Mutations in a minibinder against bacterial holo-[acyl-carrier-protein] synthase

Target, holo-[acyl-carrier-protein] synthase: MIHGIGIDTVEISKFKRAMDRWGDKLNARLFTPAELAYCLGQRSPERHLSARFAAKVSFFKALGRNVGYLEVEVAKDASGAPALLSKAIEKGMSVSVSISHDGDLSIAQTVIERAN

Starting binder: SIFDKMNREELREFIADLLFVIKRLAIARGDENELIKDVIRRLEDILKSDADAEELKKVLEEIKEAFRNSGIYKEYAEFFD

Predicted starting complex, target first:
């Protein structure tokens, strides 16, 4: 049974301006050290970080309540696909996240399923 | 203050970037706090106006102090440093 669905988009260029302006003041509020270590090592960090930003917001929407950004981590599963790690994910929940890019947009969708 | 070195256009860009961040951080908190609503409204209004650099700086400093004194939004004052 679907518990909730969330979608979010982030304009990569606006996110990059914010990153350029505030650096760690912003990044440390939004991302775990593991996320920063991975994303900042990529050629286009803003593309990867903005996608994780969208993914976290989509998760909050699907969950139906907000948790802190640092209480959620976007990681990769065994297949290399995005996965959400959070203590807010209760036993009996199945959380699926998908990330896409189109031009200046990072797009993320989260579906939360719960056993009947 | 970092605003003393900014011209009018740079201050307006700072405000636009600040709005982007504050709106997104407010979403994650999920509350309809009156301070955040008022800050967003003030920033949107000043961007629509013909305010000069001195007026833009004054508004930014007032908002910084409002965050500093807020308790739960105290950390947002760091975006003004």
């Amino acid at each position: 049974m679907i518990h909730g669905i969330g979608i979010d988009t982030v304009e990569i260029s606006k996110f990059k301006r914010a990153m350029d302006r505030w650096g760690d003041k912003l990044n440390a509020r939004l991302f775990t050290p593991a996320e920063l270590a991975y994303c900042l090592g990529q050629r286009s960090p803003e593309r990867h970080l903005s996608a994780r930003f969208a993914a976290k917001v989509s998760f909050f929407k699907a969950l139906g309540r907000n948790v802190g950004y640092l209480e959620v981590e976007v990681a990769k599963d065994a297949s290399g696909a995005p996965a959400l790690l959070s203590k807010a994910i209760e036993k009996g929940m199945s959380v699926s996240v998908s990330i896409s890019h189109d031009g200046d947009l990072s797009i993320a969708q989260t579906v939360i399923e719960r056993a009947n | 203050s970092i605003f003393d070195k900014m011209n009018r256009e740079e201050l307006r860009e700072f405000i636009a970037d600040l709005l982007f961040v504050i709106k997104r951080l407010a979403i994650a908190r999920g509350d309809e706090n009156e301070l955040i609503k008022d800050v967003i409204r003030r920033l949107e209004d000043i961007l629509k106006s013909d305010a000069d650099a001195e007026e833009l700086k004054k508004v930014l400093e007032e908002i910084k102090e409002a965050f500093r004194n807020s308790g739960i939004y105290k950390e947002y004052a760091e975006f003004f440093d």

All structures and outcomes here were computed from a model, and none was verified by experiment.

The binder with histidine in place of Arg24, valine in place of Glu75 and histidine in place of Asp81 was expected to bind less avidly than the working design, at this point the starting binder. His24 lost arginine's salt bridge to target Asp8 and hydrogen bond to the target's Thr9 backbone. Val75 touched target Arg29 without the former backbone hydrogen bond, while position 81 kept its contact. No single mutation could be blamed, and none was kept.

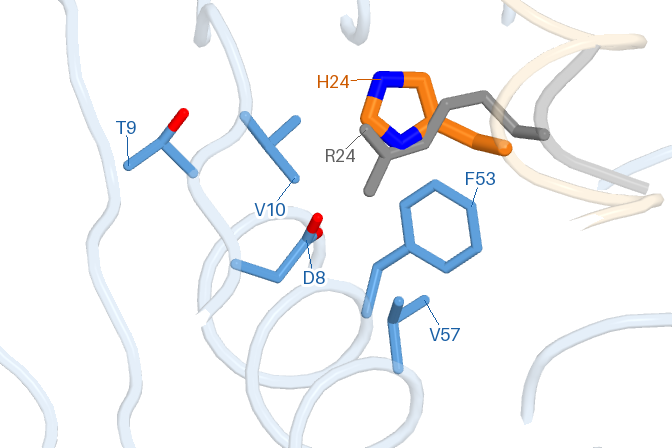
Histidine in place of Arg24, with the old side chain gray, the new one orange and target residues, including Asp8, Thr9 and Phe53, blue. Throughout, dashed lines are the polar contacts of just the one model drawn; the text follows the consensus of the predictions, so the two can differ.

Isoleucine in place of both Leu18 and Phe79, with glutamate in place of Asp81, was predicted to reduce affinity greatly compared with the working design. Phe79 had rested against target Trp22, Leu26 and Arg29, whereas the smaller Ile79 reached only Trp22. Ile18 still met Trp22, but Glu81 lost a backbone hydrogen bond to target Lys25. Poorer packing at position 79 was a plausible cause.

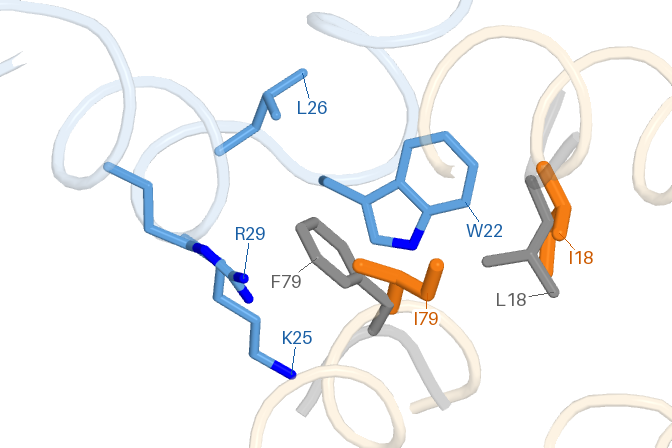
Isoleucine in place of Phe79 and Leu18, with target Trp22, Leu26 and Arg29.

The variant with glutamine in place of Arg24 and serine in place of Lys74 showed modelled binding on par with the working design. Gln24 stayed against target Phe53 but gave up the bonds to target Asp8, Thr9 and Tyr69, suggesting that these added little from this position. Position 74 had no lasting target contact. As with every tie, the working design stayed unchanged.

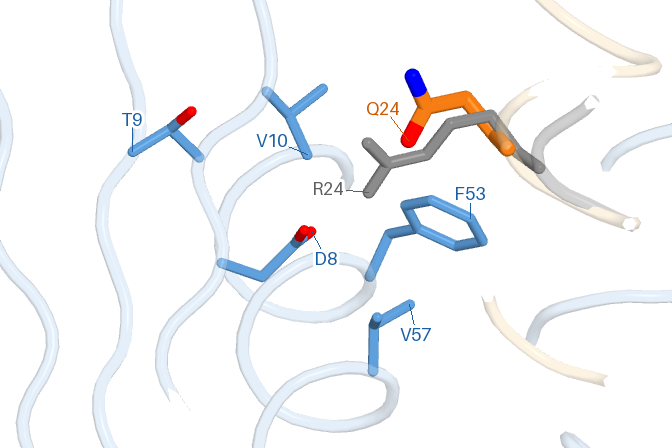
Glutamine in place of Arg24, with target Asp8, Thr9 and Phe53.

The binder with glutamate in place of Leu18 and glutamine in place of Glu78 was expected to bind far less avidly than the working design. Glu18 left target Trp22 for a salt bridge with target Arg29, Gln78 lost the links to target Lys25 and Arg29, and the binder shifted on the target. Putting a charge in a hydrophobic contact and removing a paired charge may both have hurt.

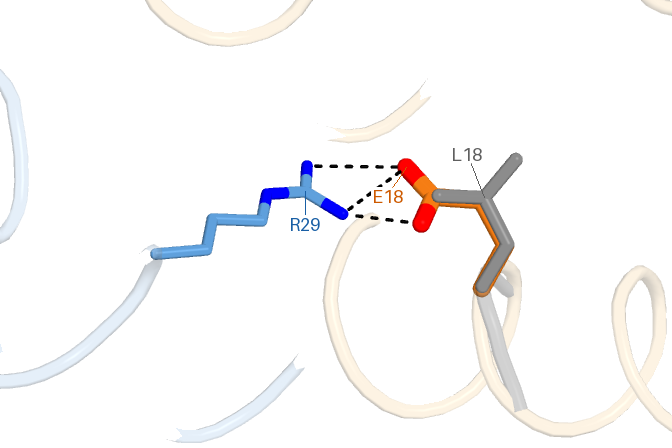
Glutamate in place of Leu18, with target Arg29 and the old binder overlaid on the new pose.

Aspartate in place of the binder's Arg29, with threonine in place of Glu75, was predicted to enhance affinity over the working design. Thr75 kept the backbone hydrogen bond to the target's Arg29 and added one through its hydroxyl. The binder's arginine had only grazed target Asn66, and Asp29 had no steady partner, but binder Ile27 now met target Val57. Either new contact could have helped. Both mutations were carried forward.

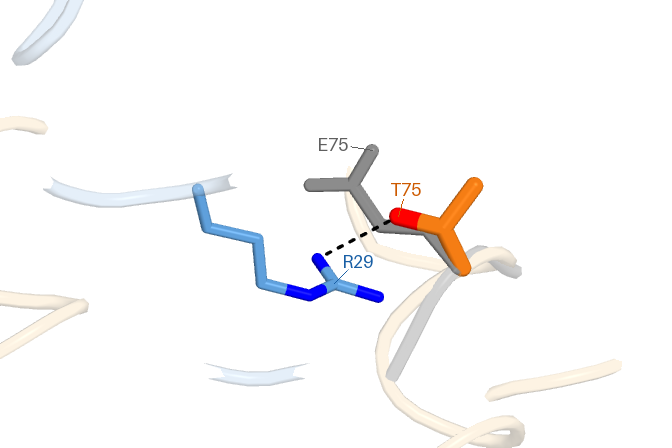
Threonine in place of Glu75, with target Arg29.

The variant with leucine in place of Asp4, glutamate in place of Arg24 and lysine in place of Ile27 showed stronger modelled binding than the working design. Lys27 took over the bonds to target Asp8 and Thr9 while still lying against target Val57, and binder Ala28 and Asp29 engaged target Asn66. These gains presumably outweighed any repulsion between Glu24 and target Asp8. Leu4 stayed off the interface. All three mutations joined the working design.

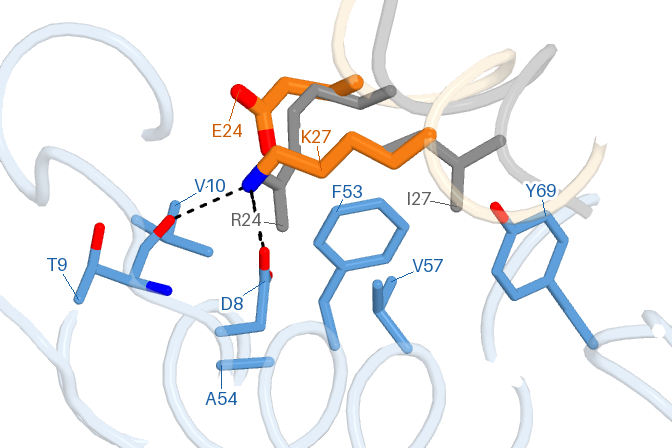
Glutamate in place of Arg24 and lysine in place of Ile27, with target Asp8, Thr9, Phe53 and Val57.

The binder with glutamine in place of Glu24 and glutamate in place of Thr75 was expected to bind about as avidly as the working design. Gln24 removed the like charge beside target Asp8, and Glu75 exchanged a hydrogen bond to target Arg29 for a salt bridge. Both looked favorable, so the contacts did not explain the tie.

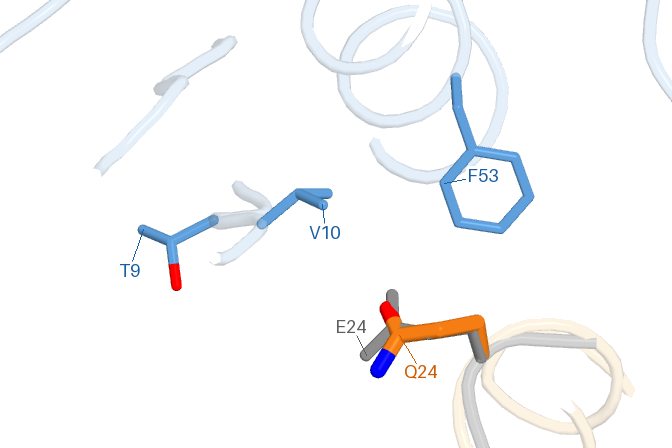
Glutamine in place of Glu24, with target Thr9, Val10 and Phe53.

Tyrosine in place of Glu13, histidine in place of Glu78 and leucine in place of Phe79 were together predicted to reduce affinity relative to the working design. Leu79 held target Trp22 but lost target Leu26 and Arg29. His78 made a hydrogen bond to that arginine instead of a salt bridge, and binder Thr75 let go of it. Position 13 remained marginal, so a looser hold around target Arg29 seemed the likelier cause.

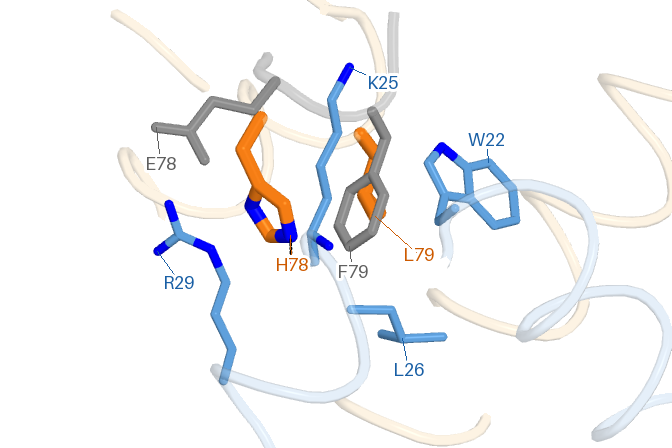
Leucine in place of Phe79 and histidine in place of Glu78, with target Trp22, Lys25, Leu26 and Arg29.

The variant with valine in place of both Ile2 and Ala28, and phenylalanine in place of Tyr73, showed computed binding comparable to the working design. Val28 touched target Phe60 and Asn66 just as alanine had, so its extra bulk apparently bought nothing. The other two mutations lay in loops without lasting target contact.

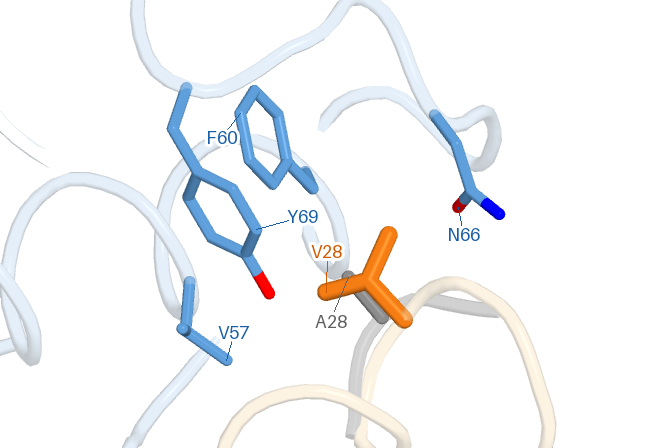
Valine in place of Ala28, with target Phe60 and Asn66.

The binder with phenylalanine in place of Glu13, asparagine in place of Lys27 and isoleucine in place of Phe79 was expected to bind far less avidly than the working design. The shorter, neutral Asn27 formed hydrogen bonds with target Asp8 and Lys61 but lost the salt bridge and the contacts with target Thr9 and Val57. Ile79 again missed target Leu26 and Arg29, while Phe13 hardly reached the target. Two separate patches had probably weakened at once.

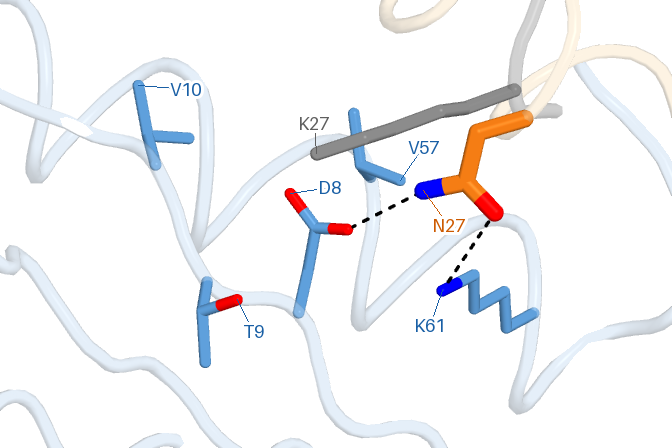
Asparagine in place of Lys27, with target Asp8, Val57 and Lys61.

Glutamine in place of Glu24, valine in place of Ile72 and glutamate in place of Thr75 were predicted to preserve the working design's affinity. Positions 24 and 75 behaved as in the earlier pairing, Val72 stayed off the target, and binder Asp29 lost its hydrogen bond to target Asn66. Better charge matching again brought no evident gain.

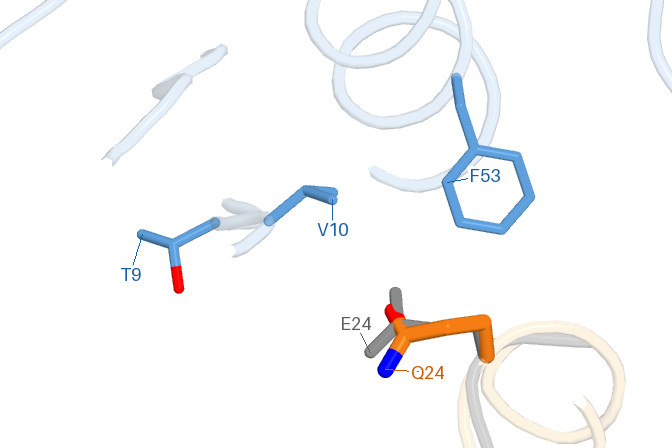
Glutamine in place of Glu24, with target Thr9, Val10 and Phe53.

The variant with alanine in place of Leu25, tyrosine in place of Thr75 and valine in place of Phe79 showed much weaker modelled binding than the working design. Ala25 no longer reached target Leu30, Val79 retained only target Trp22, and Tyr75 leaned on target Arg29 without threonine's hydrogen bonds. Lost hydrophobic bulk probably contributed, though its share was not isolated.

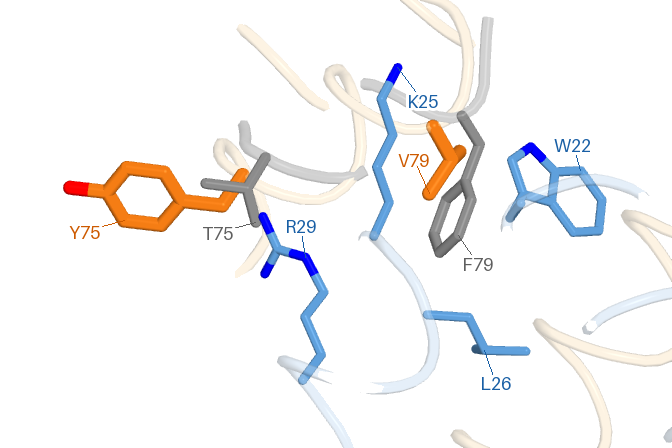
Valine in place of Phe79 and tyrosine in place of Thr75, with target Trp22, Leu26 and Arg29.

The binder with valine in place of Asp17 and tryptophan in place of Leu18 was expected to bind less avidly than the working design. Asp17 had formed salt bridges with target Arg17 and Arg21, and valine offered only nonpolar contact, probably a poor exchange beside these positive charges. Trp18 still met target Trp22, but binder Leu25 and Lys27 each lost some of their former packing.

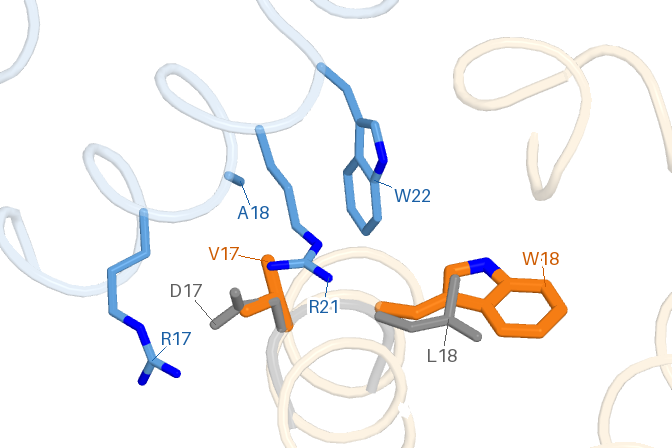
Valine in place of Asp17 and tryptophan in place of Leu18, with target Arg17, Arg21 and Trp22.

Lysine in place of Glu9, with leucine in place of Tyr76, was predicted to leave affinity about level with the working design. Position 9 had no steady partner on the target, and position 76 only brushed target Arg29 with either side chain, which probably explained the tolerance.

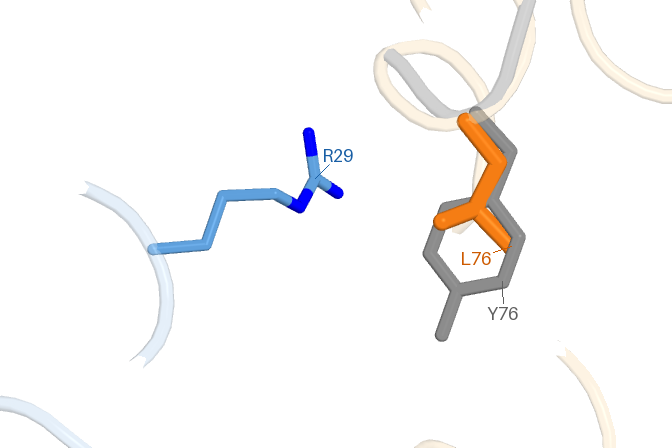
Leucine in place of Tyr76, with target Arg29.

The variant with glutamine in place of Asp17 and tyrosine in place of Lys27 showed far weaker computed binding than the working design. Gln17 made a hydrogen bond to target Arg21 but lost aspartate's salt bridges. Tyr27 lay against target Val57 and Lys61, leaving target Asp8 and Thr9. Removing the complementary charges at both sites was the likely cause.

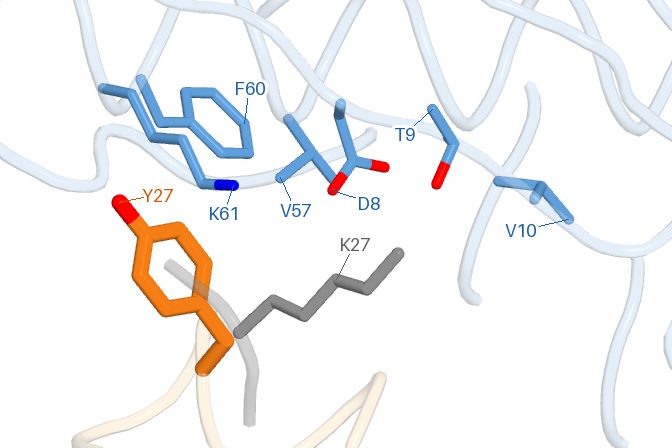
Tyrosine in place of Lys27, with target Asp8, Val57 and Lys61.

The binder with serine in place of Glu13 and glycine in place of Asp29 was expected to bind about as avidly as the working design. Ser13 gained a hydrogen bond to target Arg21. Gly29 lost the one to target Asn66, but binder Ala28 gained a backbone hydrogen bond there, so these small changes may have balanced.

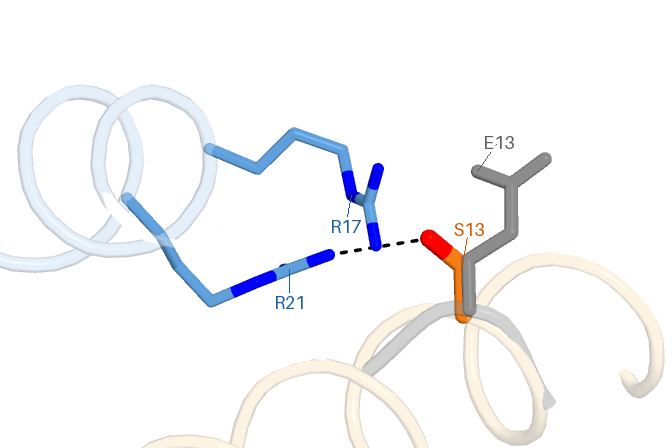
Serine in place of Glu13, with target Arg17 and Arg21.

Valine in place of Ala28, threonine in place of Ser49 and glutamine in place of Glu61 were predicted to preserve the working design's affinity. Val28 again matched alanine's contacts with target Phe60 and Asn66, and the other positions lay outside the interface.

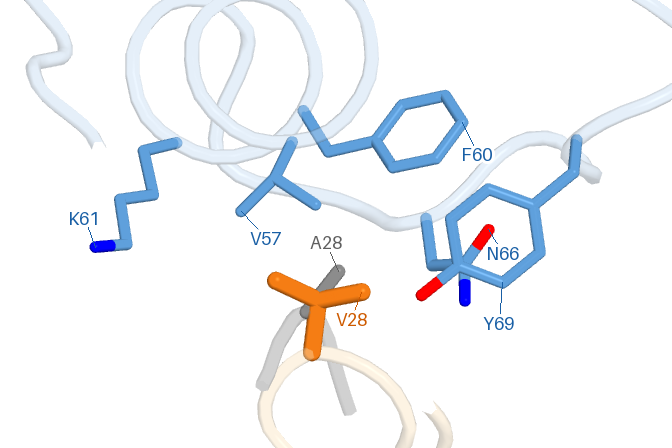
Valine in place of Ala28, with target Val57, Phe60 and Asn66.

The best predicted design overall carried leucine in place of Asp4, glutamate in place of Arg24, lysine in place of Ile27, aspartate in place of Arg29 and threonine in place of Glu75. It was expected to bind better than the starting binder, and its interface was modelled with confidence.

Final binder: SIFLKMNREELREFIADLLFVIKELAKADGDENELIKDVIRRLEDILKSDADAEELKKVLEEIKEAFRNSGIYKTYAEFFD

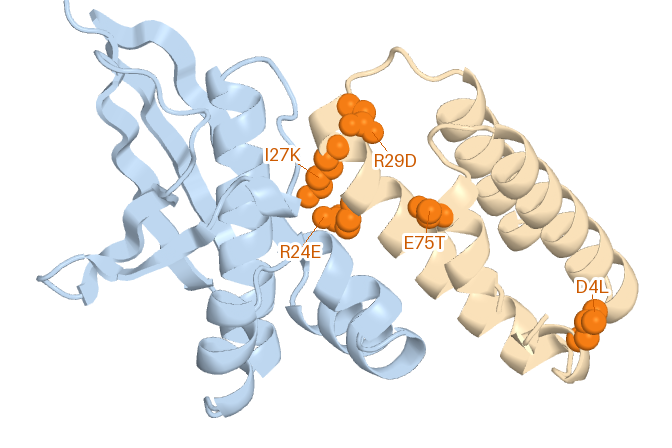
The final complex, with the target pale blue, the binder pale orange and side chains that differ from the start as orange spheres.

The predictions favored complementary charges on the binder's first helix: aspartate at 17 for target Arg17 and Arg21, and lysine at 27 for target Asp8 and the neighboring Val57. Hydrophobic side chains accompanied them, with binder Phe14, Leu18 and Val21 around target Trp22, binder Phe20 against target Phe15, and binder Leu25 against target Leu30, although positions 14, 20 and 21 were never varied. On the fourth helix, the predictions favored phenylalanine at 79, spanning target Trp22, Leu26 and Arg29, with glutamate at 78 and threonine or glutamate at 75 as partners for that arginine. Binder position 24 accepted glutamate or glutamine, and 28 accepted alanine or valine.

The changes to avoid in the binder were a smaller aliphatic residue at 79, loss of charge at 17, 27 or 78, an acidic residue at 18 and a shortened side chain at 25. Each came with other mutations, so these preferences remained inferences from combined predictions.